Mutating a nanobody against the PAZ domain of rice argonaute 4A

The target was the PAZ domain of protein argonaute 4A from Oryza sativa subsp. japonica.

Target sequence: PVVDFLLANQKVDHPNKIDWAKAKRALKNLRIKTSPANTEYKIVGLSERNCYEQMFTLKQRNGDGEPEGVEVSVYEYFVKNRGIELRYSGDFPCINVGKPKRPTYFPIELCSLVP

Starting nanobody, numbered sequentially rather than by an antibody scheme: QVQLVESGGGSVQAGGSLRLSCAASGRSISDYLMAWFRQAPGKERENVAVIGRSGILTYYAESVKGRFTISRDNAKNTVYLQMNSLKPEDTAVYYCAAGTGGFQNAGSAERYAYWGQGTQVTVSS

All structures and effects described here were computed, by predicting each complex and assessing its interface, and none was measured.

The first candidate carried G101S in the nanobody's CDR3 loop, where the glycine backbone hydrogen-bonded to target N50 and E53. Predicted binding was greatly reduced relative to the starting design, which remained the parent, the design on which the next mutations were made. The mutant could not be placed reliably on the target. Glycine fits tight spaces and adopts backbone angles that other residues resist, so even serine may have disturbed this part of the loop.

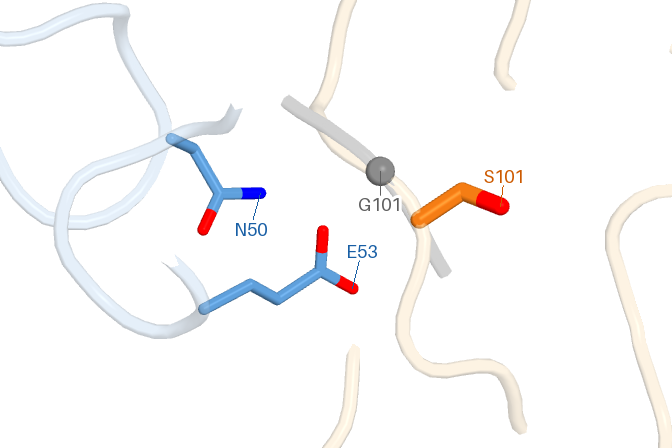
G101S beside target N50 and E53, with the old side chain in gray, the new one in orange and target residues in blue. Each close-up shows one of several predicted models, with close polar atoms joined by dashes; a bond that most other predictions lack is treated as absent in the text.

G52Q replaced a CDR2 glycine that only grazed target D91. This mutation also cut predicted binding sharply, and no dependable binding mode emerged. A residue with little contact can still matter by being small, and there was perhaps no room for glutamine here.

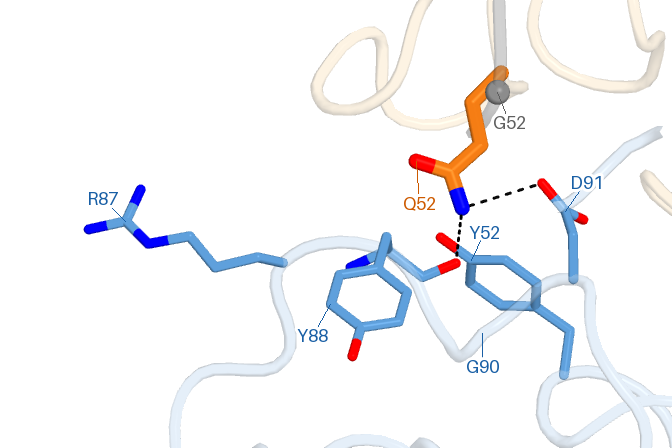
G52Q with target Y52, R87, Y88, G90 and D91.

D31T+I56V+G99D changed all three binding loops. Binder I56 in CDR2 lay against target R87, while D31 in CDR1 and G99 in CDR3 had no consistent contact with the target. Predicted binding was much reduced, and the arrangement of the complex became uncertain. Replacing G99 with a charged residue might have reshaped CDR3, but the three effects could not be separated.

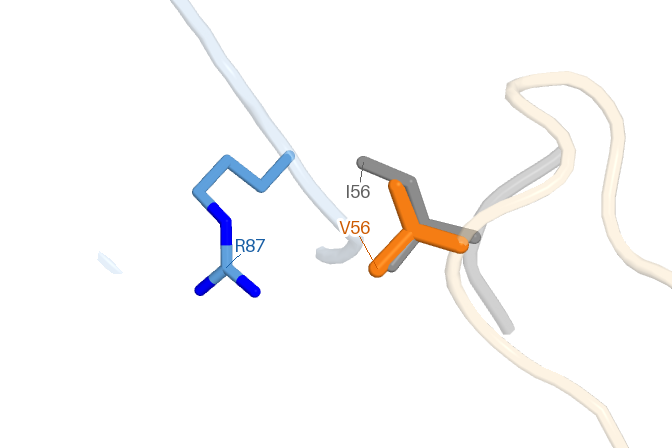
The I56V mutation next to target R87.

A106S added a hydroxyl to a CDR3 alanine whose backbone hydrogen-bonded to target N16. Predicted binding improved, and this candidate became the parent. S106 now bonded to N16 through its side chain, while neighboring binder N105 lost a backbone hydrogen bond to the same residue. A small hydroxyl is a natural partner for an asparagine amide, and the new bond apparently outweighed what was given up.

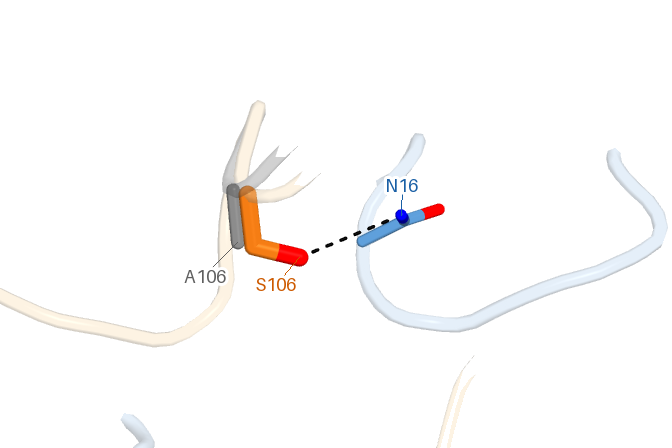
A106S beside target N16.

On this parent, R53Y replaced a CDR2 arginine that rested against target Y52, formed salt bridges with target E53 and D91, and bonded to D91 through its backbone. The result was a large reduction in predicted binding, with no trustworthy placement of the nanobody. Tyrosine can pack against another ring but has no positive charge, so it was probably a poor match for the two carboxylates.

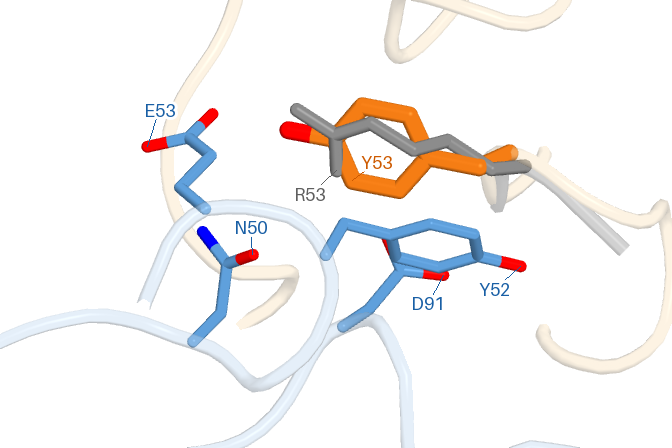
R53Y laid onto the parent's pose, with target N50, Y52, E53 and D91.

Y59V shortened a CDR2 side chain that lay across target H14 and N16. Predicted binding was reduced, so the tyrosine stayed. Valine still touched N16 but no longer reached H14, suggesting that the ring was useful because it spanned both.

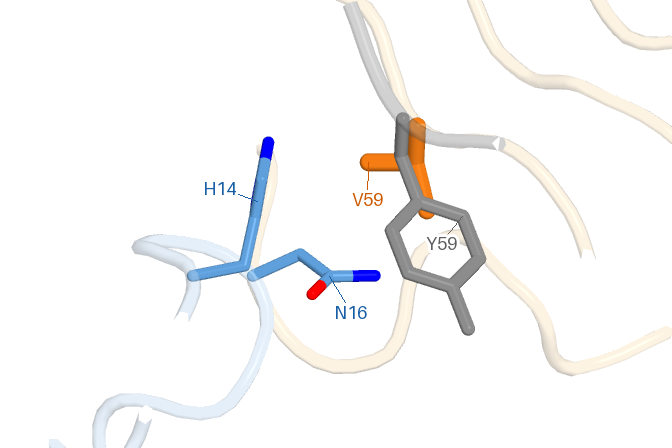
Y59V with target H14 and N16.

S54T+T58S+F103W combined three conservative mutations. In CDR2, S54 hydrogen-bonded to target Y52 and the backbone of R87, and the T58 backbone bonded to target H14. In CDR3, F103 nestled among target H14, N16, D91 and F92 and shared a backbone hydrogen bond with D91. Predicted binding fell steeply, leaving no well-defined complex. Tryptophan may have been too bulky for the phenylalanine's site, although either CDR2 mutation could have contributed.

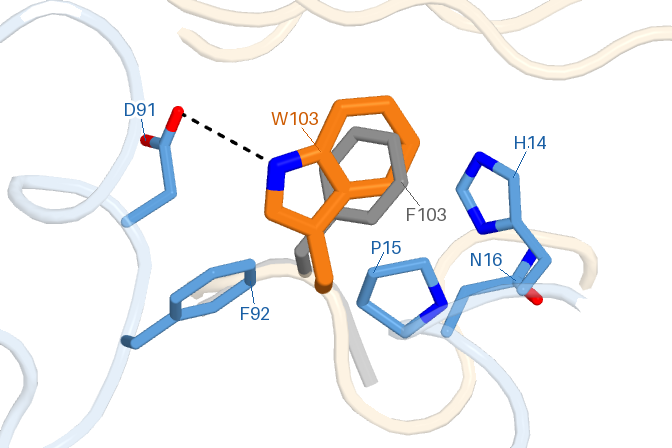
F103W among target H14, P15, N16, D91 and F92.

I56V+L57F+Y59R altered CDR2 residues that contacted, in order, target R87, target F92, and target H14 and N16. Predicted binding was far below the parent's, and the nanobody found no convincing position. Crowding by phenylalanine and the exchange of a flat ring for a flexible, charged arginine were both plausible causes, but neither was tested alone.

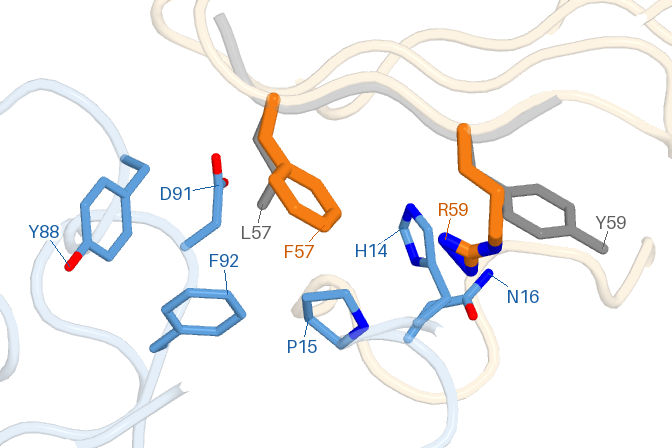
L57F+Y59R laid onto the parent's pose, near target H14, P15, N16, Y88, D91 and F92.

R53T+Y59S+F103Y changed the arginine that paired with target E53 and D91, the tyrosine over target H14 and N16, and the phenylalanine that reached from those two residues to target D91 and F92. Together they strongly reduced predicted binding, and the model was too uncertain to show new contacts. Threonine and serine removed charge and packing surface, while tyrosine put a hydroxyl into a closely surrounded site. Any of these could have hurt.

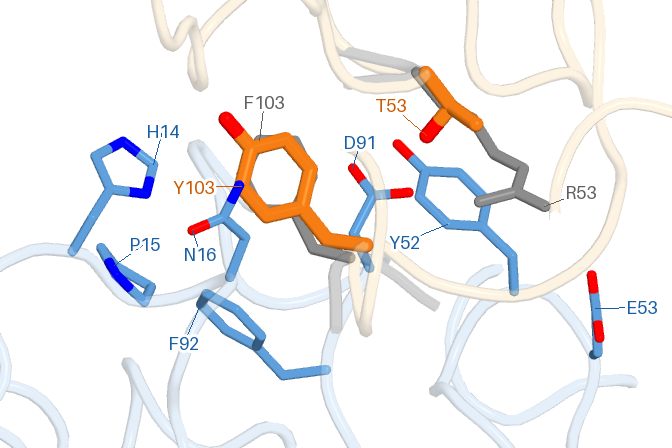
R53T+F103Y superimposed on the parent's pose, with target H14, P15, N16, Y52, E53, D91 and F92.

G101R placed a long, positive side chain on the CDR3 glycine whose backbone bonded to target N50 and E53. Predicted binding was greatly reduced. R101 only brushed those residues, and binder T100 took over hydrogen bonding to both. Since serine had also fared badly, the position seemed to need glycine's small size or flexibility, even with a negative charge nearby to attract arginine.

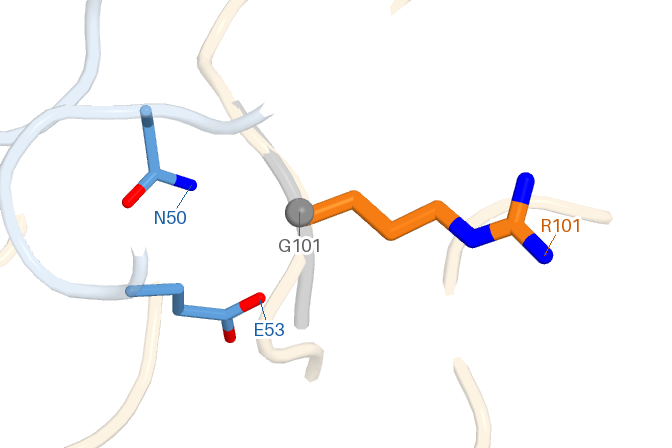
G101R beside target N50 and E53.

S106D exchanged the CDR3 hydroxyl that bonded to target N16 for a carboxylate. A large drop in predicted binding followed, with no reliable docked arrangement. Aspartate can accept hydrogen bonds but normally cannot donate them, and its charge is costly to shield from water, either of which might explain the difference from serine.

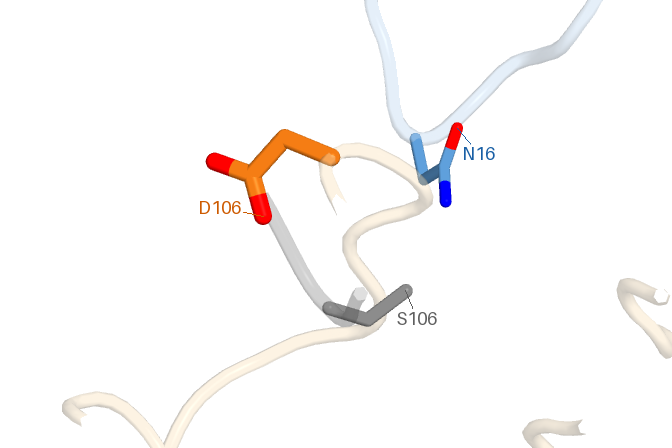
S106D laid onto the parent's pose next to target N16.

Y59H put a different ring at the CDR2 position covering target H14 and N16. It reduced predicted binding severely, and the binding mode was unresolved. Histidine is smaller and more polar than tyrosine and may have packed less well, though the contacts did not explain why it fared worse than valine.

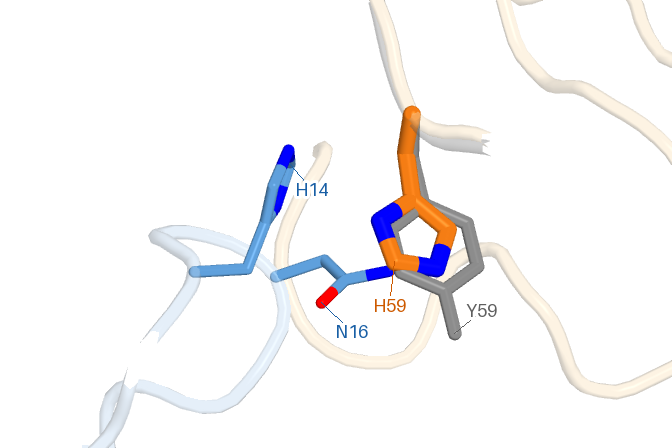
Y59H overlaid on the parent's pose, with target H14 and N16.

R53F+G102Y+S106T changed the CDR2 arginine salt-bridged to target E53 and D91, a CDR3 glycine in faint contact with target N50 and D91, and the serine bonded to target N16. Predicted binding was reduced, and the parent was kept. F53 touched target N50, Y52 and D91 and retained the backbone bond to D91, but the salt bridges were gone. Y102 met target W20, E48, R49, N50 and P93 and bonded to the backbone of S47, while T106 preserved the bond to N16. Binder S54 and L57 gained contacts with target D91, and binder F103 lost its contact with target F92. The added packing may not have repaid the lost charge pairing, although no single mutation could be blamed.

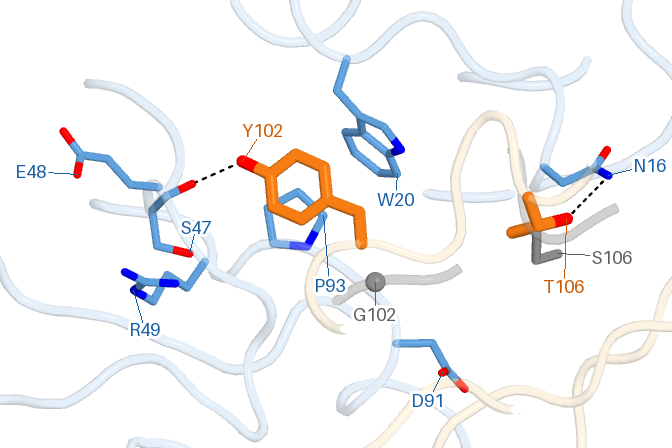
G102Y+S106T with target N16, W20, S47, E48, R49, D91 and P93.

G52Y+I56L+F103P altered the CDR2 glycine near target D91, the isoleucine against target R87, and the CDR3 ring among target H14, N16, D91 and F92. Predicted binding dropped far below the parent's, with no credible complex to inspect. Proline lacks both an aromatic ring and a backbone NH, making F103P a likely contributor. Tyrosine at binder position 52 may also have caused the crowding suspected for glutamine.

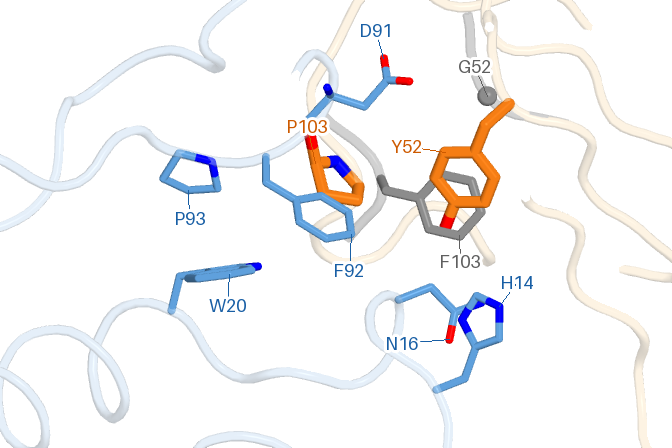
G52Y+F103P with target H14, N16, W20, D91, F92 and P93.

F103V changed only that phenylalanine, with its contacts to target H14, N16, D91 and F92. This was enough to reduce predicted binding greatly and leave the nanobody's position in doubt. Valine is hydrophobic and keeps the backbone NH, so the loss pointed to the ring's size and shape, which probably let it bridge two separate stretches of the target chain.

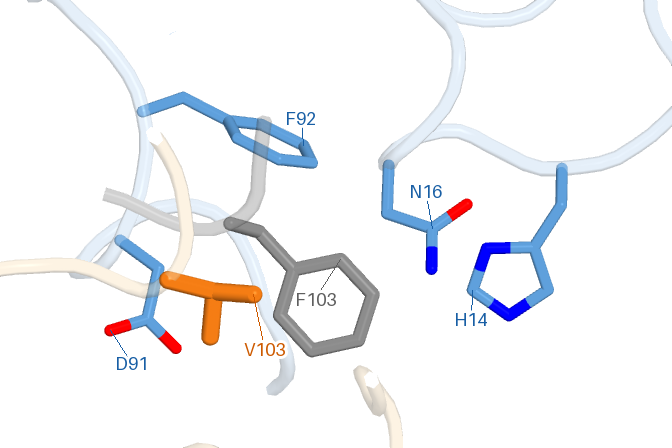
F103V among target H14, N16, D91 and F92.

I29L+I56V+G107D made one mutation in each binding loop. Binder I29 in CDR1 had no lasting target contact, I56 in CDR2 leaned on target R87, and G107 in CDR3 lightly touched target N16. Predicted binding improved, and all three mutations passed into the new parent. L29 still made no regular contact, V56 still lay against R87, and D107 only skimmed N16, so the contacts did not explain the gain. A subtle effect on loop shape was possible. I56V had also appeared in two candidates with much reduced predicted binding, which showed how little a combination can reveal about one member.

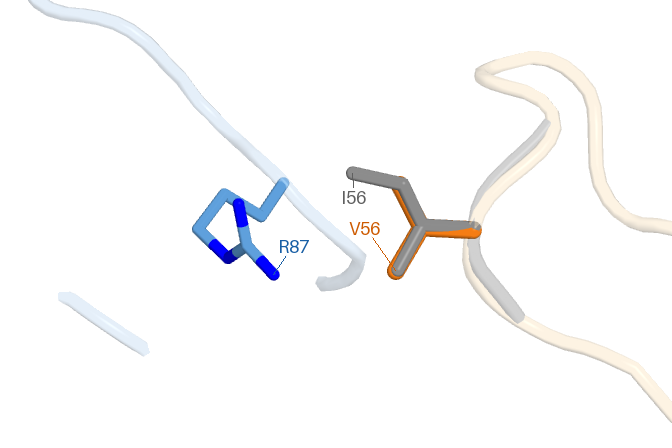
I56V beside target R87.

V56I+Y59R+T100L restored isoleucine opposite target R87, replaced the tyrosine over target H14 and N16, and changed a CDR3 threonine that just reached target E53. Against the new parent, predicted binding was sharply reduced, and no clear binding mode remained. Earlier parents had accommodated I56, so suspicion fell on T100L and especially Y59R, given the results for other replacements of that tyrosine.

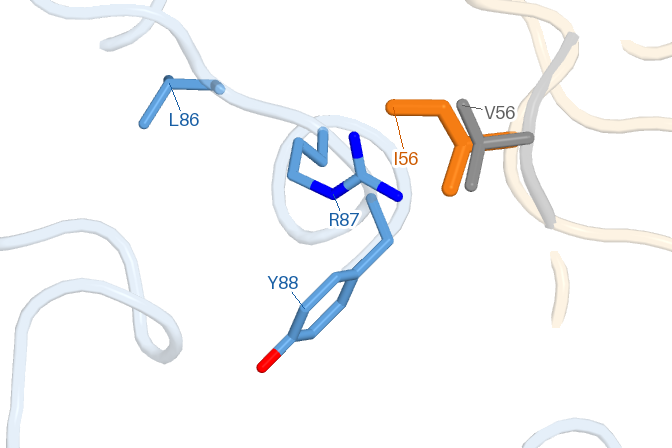
V56I laid onto the parent's pose, with target L86, R87 and Y88.

The best design overall therefore carried I29L+I56V+A106S+G107D. Its predicted binding was greatly improved over the start, and its interface was modelled with confidence.

Final sequence: QVQLVESGGGSVQAGGSLRLSCAASGRSLSDYLMAWFRQAPGKERENVAVIGRSGVLTYYAESVKGRFTISRDNAKNTVYLQMNSLKPEDTAVYYCAAGTGGFQNSDSAERYAYWGQGTQVTVSS

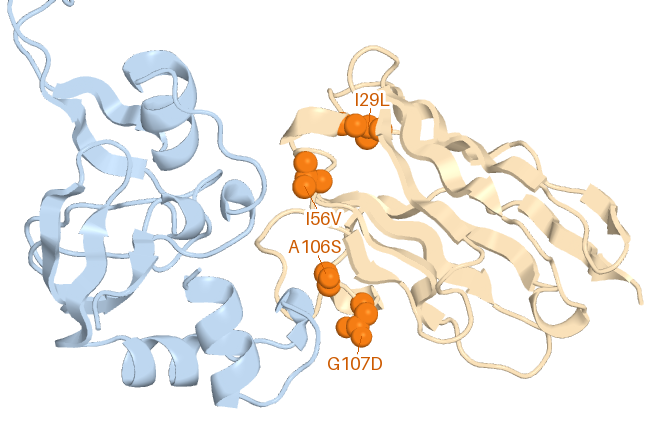
The whole final complex, with the target in pale blue, the binder in pale orange and side chains that differ from the start as orange spheres.

For this target, the predictions favored an interface carried by CDR2 and CDR3. They favored arginine at binder position 53 to pair with target E53 and D91, phenylalanine at 103 to bridge target H14 and N16 with D91 and F92, and tyrosine at 59 to cover H14 and N16. At binder position 106 they preferred a small, neutral hydroxyl, best supplied by serine, facing target N16. Supporting contacts came from binder V56, L57 and Q104 against target R87, F92 and W20, respectively, and from hydrogen bonds made by binder S54, T58 and N105, though none of these was mutated alone.

The predictions also favored keeping glycine at binder positions 52 and 101, and taking I29L+I56V+G107D as a set. They disfavored adding side chains to those two glycines, removing the charge at 53, placing a carboxylate at 106, or replacing the ring at 59 or 103. A larger contact surface did not by itself improve predicted binding.